# Substitutions in a nanobody directed at a Jannaschia DUF4387 protein

A tryptophan, the only one in the target, lay on a β-strand at a site that mixed aromatic side chains with lysines and an aspartate. The target was a DUF4387 domain-containing protein from Jannaschia, possibly a single domain of it, and the binder was a 121-residue nanobody. All structures and binding effects described here, however reasonable they appear, were computed rather than measured.

Target sequence: MSELGQIVERIRSKNAGPFWITIDIFCNADGYERVVVIPTEVFAERLRASGLKRFDLPELNVVKISLPRPQIQGSARDRDMHGAALANVLTGMPVL

Starting nanobody: QVQLVETGGGLVQPGGSLRLSCAASGFTISKKVMGWARQVPGKGLEWVSYIKPSGTTGYQDSVKGRFTISRDNAKSTVYLQMNSLKPEDTAVYYCATSDLGPGFFGGMDSWGQGTQVTVSS

Predicted starting complex, target first:
């Protein structure tokens, strides 16, 4: 059992304007083959997110995840889930 | 760093025209998909238009024939020409692009601050 952060080269997360948070999972070729087969709902459950969009970029060995920012400004969800912190949430995700 | 700054919004009467500008810095606009989205009061966020590196453009059905996206690569600027404006075009308009991959609505990770367009008598 490995953590995602041990499999991939880097995870970057950020606020993407006012509506989205984007997460890029940068892999080498071997890591990409392991990550690309992870079902989207596994990421959604780990991130506690709905409305998640996924983009597999095999030419770059990247899996990109986008999720809506919370719509209620100042909510506990909004305060707790700053875009830059979500990379840490995924880094510890267990992977078979 | 990638920066996008929208200008050109304002108040306009129905049937009028506006041209929005998106000044870009930190990247080469001709190598990225550039797009416009809008936040419509009560309806949320919707895409409006995009232009690909190839020059291929796309438009939401409700704006086809009235809006035109273009770019000036030398000025690092993307434009949205909006003609025959209607009250339902009232929104905050955002310019956006993606750092990685094709990036389209939801996949775009660099956004401007938005510019207000209000169509009202």

Numbering is sequential along each chain and follows no antibody scheme. In the starting model, the nanobody framework packed on the target loop and strand around Phe19 and Trp20. Within CDR3, Asp99 paired with target Lys14, Asp109 paired with Lys14 and Lys64, and the Gly106 backbone hydrogen-bonded to Ser66.

Each design was built on, and compared with, the best one so far, termed the incumbent. All substitutions were in the nanobody, and in CDR3 unless stated otherwise.

## Design 1: S98T+F104D+G106Y+G107H

With S98T+F104D+G106Y+G107H, predicted binding was weaker than for the starting nanobody. Gly106 had hydrogen-bonded to target Ser66, while the other replaced residues had only grazed the surface. The variant could not be placed with confidence. Rings in place of adjacent glycines may have crowded the loop, but no substitution was isolated.

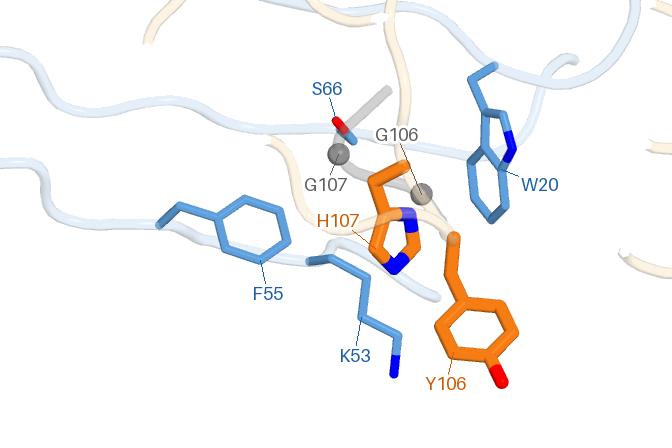
G107H and G106Y are shown with target Trp20, Lys53, Phe55 and Ser66, with old side chains in gray, new ones in orange and target residues in blue. In every panel, a dashed line is a polar contact in that particular model; a bond that most other predictions lack is treated as absent in the text.

## Design 2: S98Y+P102H+G106E+D109N

The combination S98Y+P102H+G106E+D109N was inferior by the score, and the starting nanobody remained the incumbent. Asparagine removed the charge with which Asp109 had paired with target Lys14 and Lys64, and glutamate added bulk where Gly106 had met Ser66. Either could have contributed, although no reliable complex emerged to distinguish them.

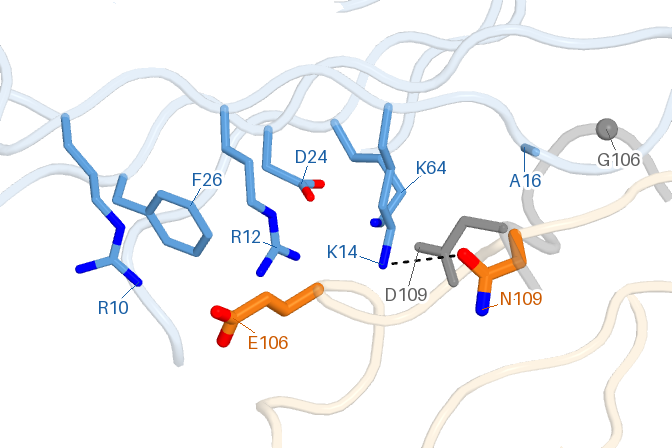
D109N and G106E are shown with target residues including Arg12, Lys14, Asp24 and Lys64.

## Design 3: L100N+P102V+F105L+G106A

Predicted affinity was higher with L100N+P102V+F105L+G106A, which became the incumbent. Leu100 had packed on target Asp24, Phe26 and Leu60, whereas Asn100 hydrogen-bonded to Asp24 and Lys64 and rested against Leu57. An amide can both donate and accept hydrogen bonds, which plausibly suited this oppositely charged pair.

Val102 packed on target Phe55 and Leu57, the latter only brushed by the proline. The Leu105 backbone bonded to Trp20, and Ala106 kept the Ser66 bond while adding packing on Trp20, Lys53 and Phe55. Elsewhere, Asp109 lost its salt bridge to target Lys14 and gained a hydrogen bond to Thr22. This comparison could not apportion the benefit among the substitutions.

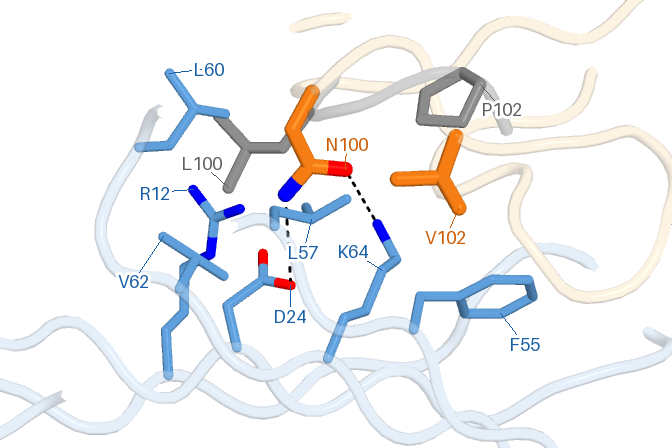
L100N and P102V are shown with target residues including Asp24, Phe55, Leu57 and Lys64.

## Design 4: A106I

A106I was computed to be strongly unfavorable. The alanine methyl group had fitted against target Trp20, Lys53 and Phe55, and with isoleucine no dependable pose was found. The space was probably too tight for a larger, β-branched side chain, even a hydrophobic one.

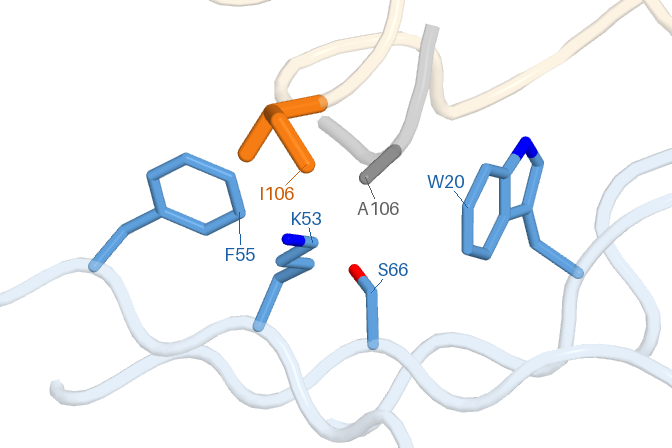
A106I is shown with target Trp20, Lys53, Phe55 and Ser66, with the variant laid onto the incumbent's pose.

## Design 5: F104E

F104E was far superior by the score and was carried forward. Phe104 had made no persistent contact, whereas Glu104 packed on target Phe55. Exchanging an unengaged hydrophobic ring for a readily solvated side chain may have helped the loop. No salt bridge appeared, however, and the new contact hardly explained so large a gain.

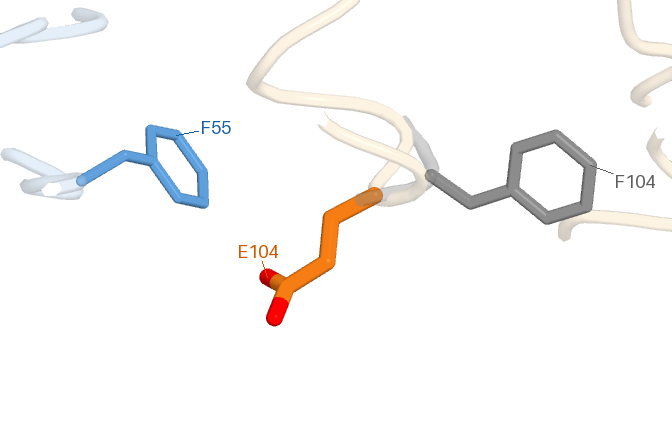
F104E is shown with target Phe55.

## Design 6: V102M

V102M gave much weaker predicted binding. Methionine retained the valine's packing on target Phe55 and Leu57 and reached further, to Lys64, but nanobody Asn100 lost its hydrogen bond to target Asp24. The longer side chain may have disturbed the neighboring polar network at a cost that extra packing did not repay.

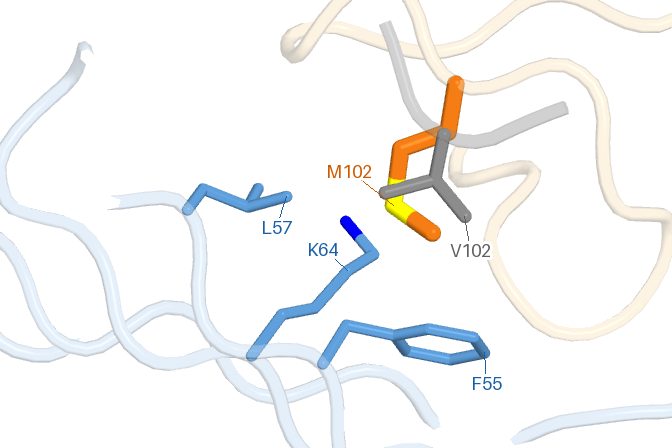
V102M is shown with target Phe55, Leu57 and Lys64.

## Design 7: N100F+E104F+L105T+M108Y

Relative to design 5, predicted affinity was lower for N100F+E104F+L105T+M108Y. Phe100 packed broadly on target Asp24, Phe26, Leu57, Leu60, Val62 and Lys64, but could not make the asparagine's hydrogen bonds. Phe104 lost touch with Phe55, Thr105 formed a backbone bond to Trp20, and Tyr108 stayed peripheral.

The bonds from Asp109 to target Thr22 and from Ser110 to target Lys14 also disappeared. Because the set reversed the favorable F104E substitution, the decline could not be assigned to position 100.

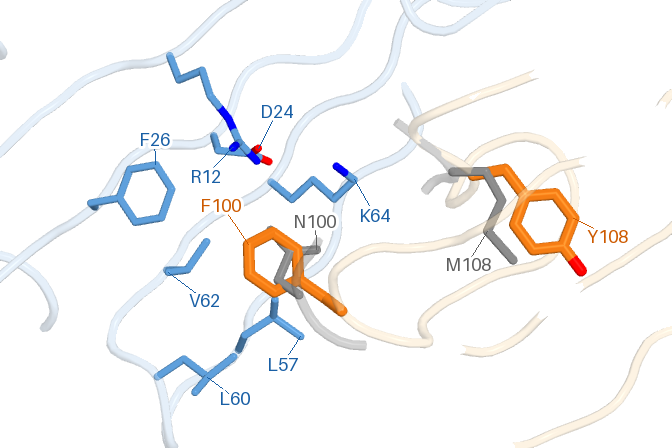
N100F and M108Y are shown with target residues including Asp24, Phe26, Leu57, Leu60 and Lys64.

## Design 8: N100I+E104F+A106F+G107W

N100I+E104F+A106F+G107W proved far inferior by the score, and its binding mode was unresolved. Isoleucine lacked the amide of Asn100, and Glu104 was again removed. Large rings also replaced Ala106 and Gly107, whose backbones had bonded to target Ser66 and Lys64, respectively. Crowding was a likely contributor.

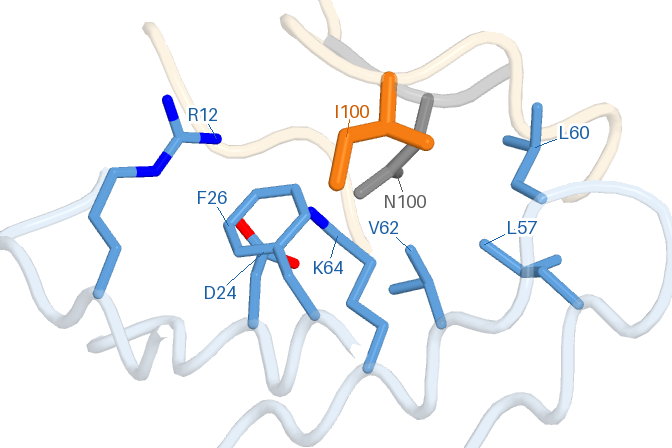
N100I is shown with target residues including Asp24, Leu57, Leu60 and Lys64.

## Design 9: G107Y

On its own, G107Y was computed to be highly unfavorable. Gly107 had formed a backbone hydrogen bond to target Lys64, and the tyrosine variant had no trustworthy pose. Glycine may have permitted a close approach to the strand, or a backbone conformation that other residues adopt poorly.

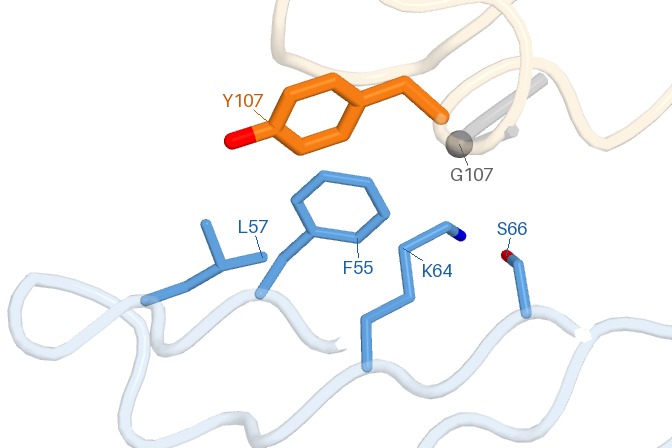
G107Y is shown with target Phe55, Leu57, Lys64 and Ser66.

## Design 10: A106Q+G107Q+D109R+S110D

Predicted binding was much weaker after A106Q+G107Q+D109R+S110D. Asp109 had formed a salt bridge with target Lys64 and hydrogen bonds to Thr22 and, through the backbone, Lys14. Arginine reversed that charge, the glutamines enlarged both small residues, and aspartate replaced a serine bonded to Lys14. The resulting model was too uncertain to separate these effects.

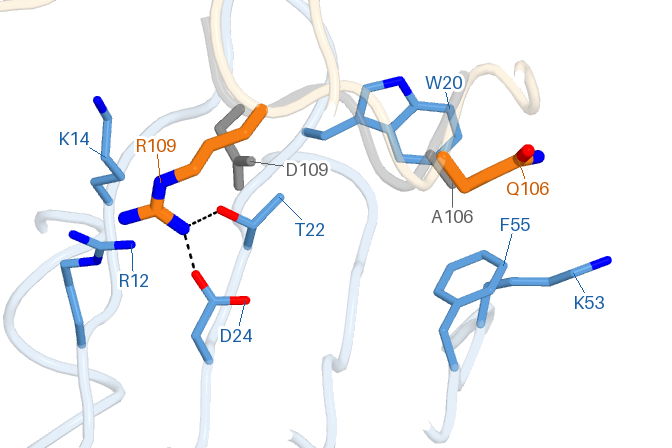
D109R and A106Q are shown with target residues including Lys14, Trp20, Thr22, Asp24 and Phe55.

## Design 11: A106G

The reversion A106G lowered predicted affinity. Glycine preserved the backbone bond to target Ser66 but gave up the packing on Trp20, Lys53 and Phe55. This isolated a contribution from the alanine introduced in design 3. Together with A106I, it suggested a space that a methyl group filled well.

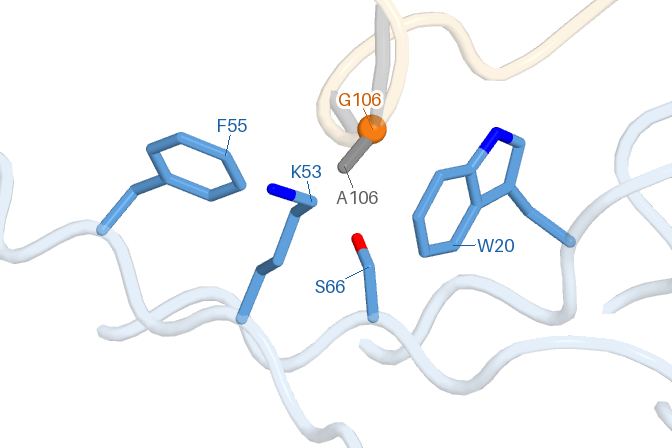
A106G is shown with target Trp20, Lys53, Phe55 and Ser66.

## Design 12: M34F+N100L+V102G+M108F

By the score, M34F+N100L+V102G+M108F was markedly inferior, and no convincing complex was obtained. Met34, in CDR1, had made no lasting target contact, and Met108 had only skimmed the surface. Leucine could not reproduce the bonds of Asn100 to target Asp24 and Lys64, and glycine removed the side chain covering Phe55 and Leu57. Altered packing within the nanobody was also possible.

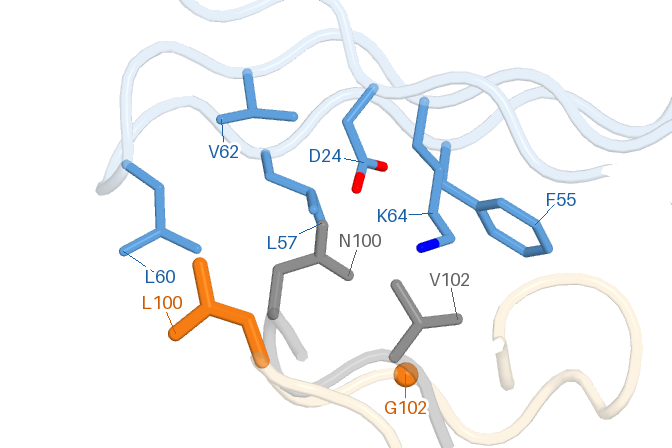
N100L and V102G are shown with target residues including Asp24, Phe55, Leu57 and Lys64, with the variant laid onto the incumbent's pose.

## Design 13: D99Y+N100G+E104F+A106Y

The set D99Y+N100G+E104F+A106Y was computed to be very unfavorable. It removed the carboxylate of Asp99, which in the incumbent paired with target Arg12, along with the Asn100 amide and Glu104. It also put a ring in the confined position 106. With the pose undetermined, any of these could have been responsible.

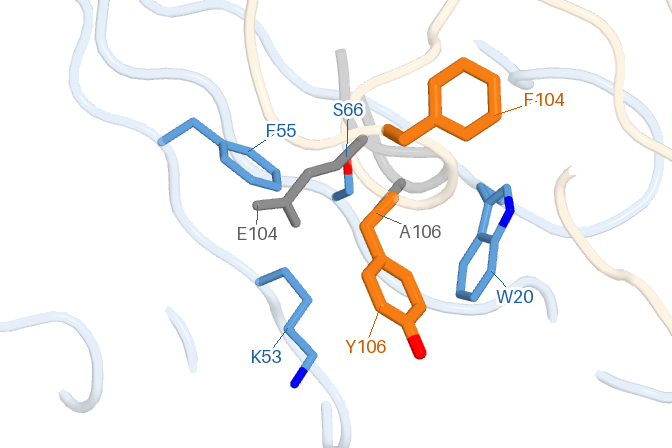
A106Y and E104F are shown with target Trp20, Lys53, Phe55 and Ser66.

## Design 14: D109L

With D109L alone, predicted affinity was far lower, and the nanobody could not be positioned reliably. Leucine resembles aspartate in shape but could neither pair with target Lys64 nor hydrogen-bond through its side chain to Thr22. These interactions apparently outweighed any repulsion between Asp109 and the nearby target Asp24.

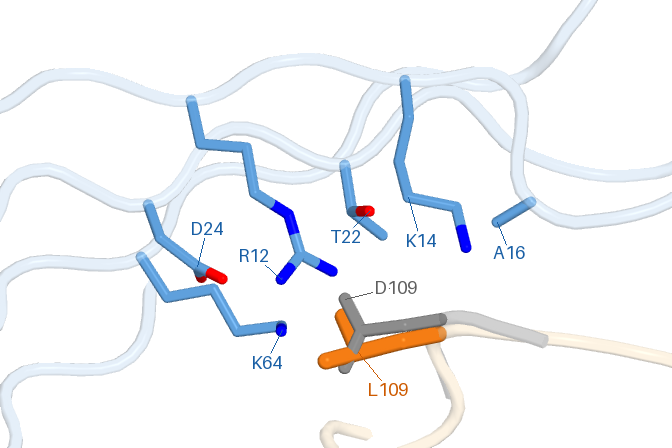
D109L is shown with target residues including Arg12, Lys14, Thr22, Asp24 and Lys64, with the variant laid onto the incumbent's pose.

## Design 15: D99E+E104L+L105F+G107W

D99E+E104L+L105F+G107W led to much weaker predicted binding and an ill-defined complex. Glu99 kept the charge that had engaged target Arg12, and Leu105 had been only marginally involved. Replacing Glu104 and putting tryptophan at 107 were the likelier liabilities, given the single substitutions at those positions.

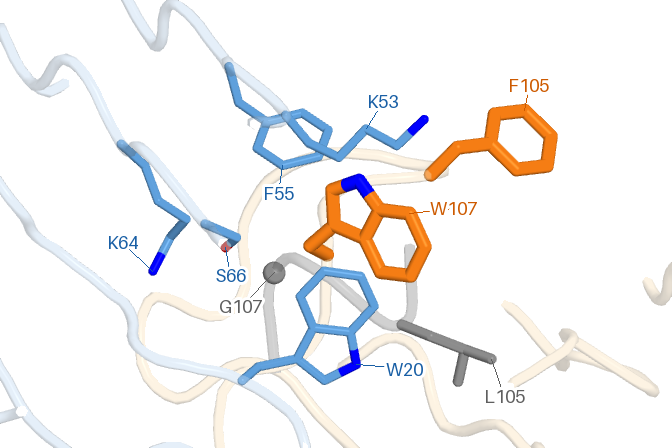
G107W and L105F are shown with target Trp20, Lys53, Phe55, Lys64 and Ser66.

## Design 16: N100F+L105F+A106F+G107K

The score placed N100F+L105F+A106F+G107K far below the incumbent. Phe100 had been compatible with a defined pose in design 7, but none was established here. Suspicion therefore fell on the added bulk at 106 and 107, where the backbone had bonded to target Ser66 and Lys64. The new lysine might also have been repelled by Lys64.

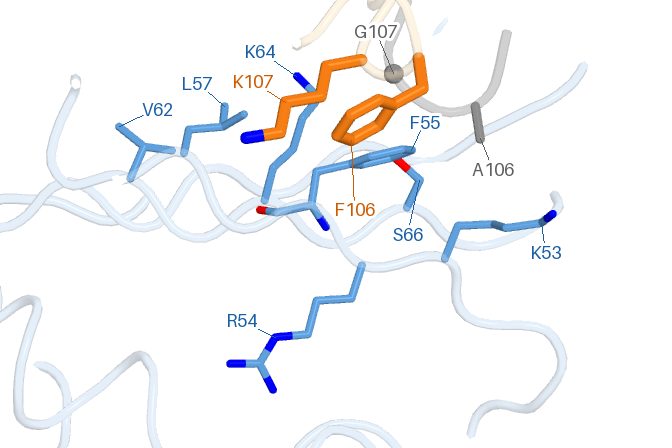
A106F and G107K are shown with target residues including Lys53, Phe55, Lys64 and Ser66, with the variant laid onto the incumbent's pose.

## Design 17: S110V

S110V was computed to be unfavorable. Ser110 had hydrogen-bonded to target Lys14, which valine only grazed. The neighboring Asp109 also exchanged its backbone bond to Lys14 for simple packing. A small polar residue seemed better matched to this lysine than a branched hydrocarbon.

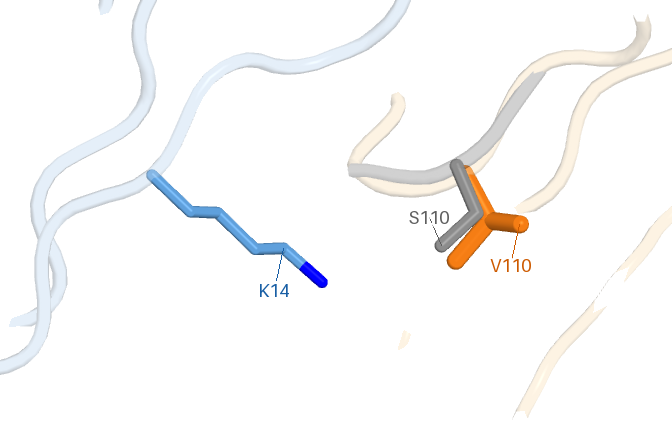
S110V is shown with target Lys14.

## Design 18: G103I

Predicted binding was stronger with G103I, which replaced design 5 as the incumbent. Neither glycine nor isoleucine made a sustained target contact, so the interface did not explain the result. Isoleucine may have restricted the loop's flexibility.

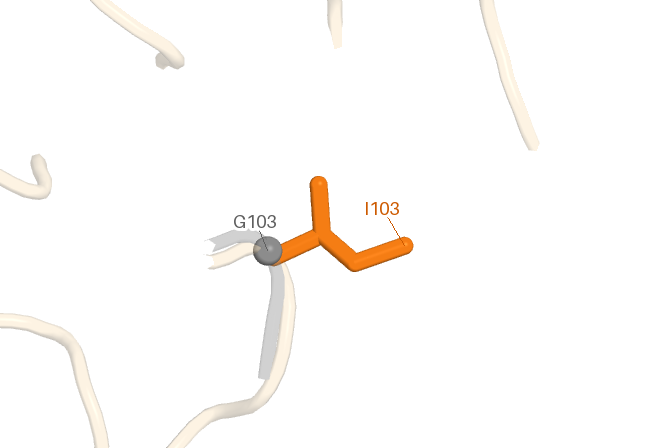
G103I is shown with no target residue close enough to be drawn.

## The resulting nanobody and what the predictions favored

Design 18 was the best overall and carried L100N+P102V+G103I+F104E+F105L+G106A. It was far superior to the starting nanobody by the score, and its interface was modelled with confidence.

Final nanobody: QVQLVETGGGLVQPGGSLRLSCAASGFTISKKVMGWARQVPGKGLEWVSYIKPSGTTGYQDSVKGRFTISRDNAKSTVYLQMNSLKPEDTAVYYCATSDNGVIELAGMDSWGQGTQVTVSS

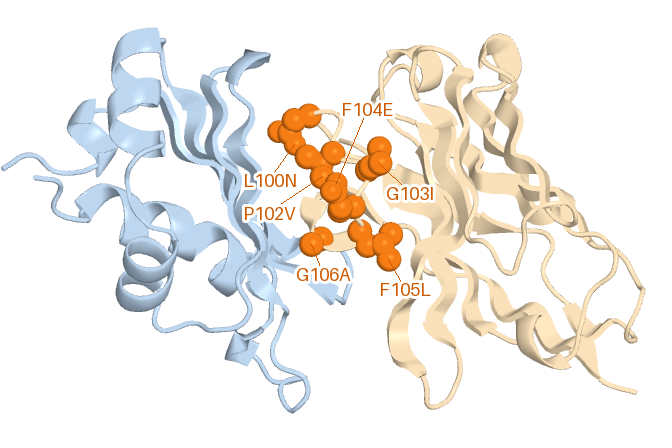
The whole final complex is shown with the target in pale blue, the nanobody in pale orange and the side chains that differ from the start as orange spheres.

The predictions favored a CDR3 lying close against the target strands, with alanine at 106 and glycine at 107 making backbone bonds to target Ser66 and Lys64. The framework supplied hydrophobic packing, with Leu45 and Tyr94 on target Phe19 and Trp111 on Ala16, Gly17, Phe19 and Trp20, although these positions were never varied.

The charged part of the site was best served by polar side chains. Nanobody Asp109 paired with target Arg12 and Lys64 and bonded to Thr22, while Asp99 also engaged Arg12. Asn100 bridged target Asp24 and Lys64, though neither it nor Asp99 was tested alone. Serine was preferred to valine at 110, despite its bond to target Lys14 not persisting in the final model. Over target Phe55 and Leu57, a compact valine at 102 was favored. Glutamate at 104 and isoleucine at 103 helped for reasons the contacts left unclear.

The predictions argued against anything larger than alanine at 106 or glycine at 107, against a long side chain at 102, and against hydrophobic replacements at 109 and 110. Additional packing was not worth pursuing where it displaced the modelled hydrogen bonds.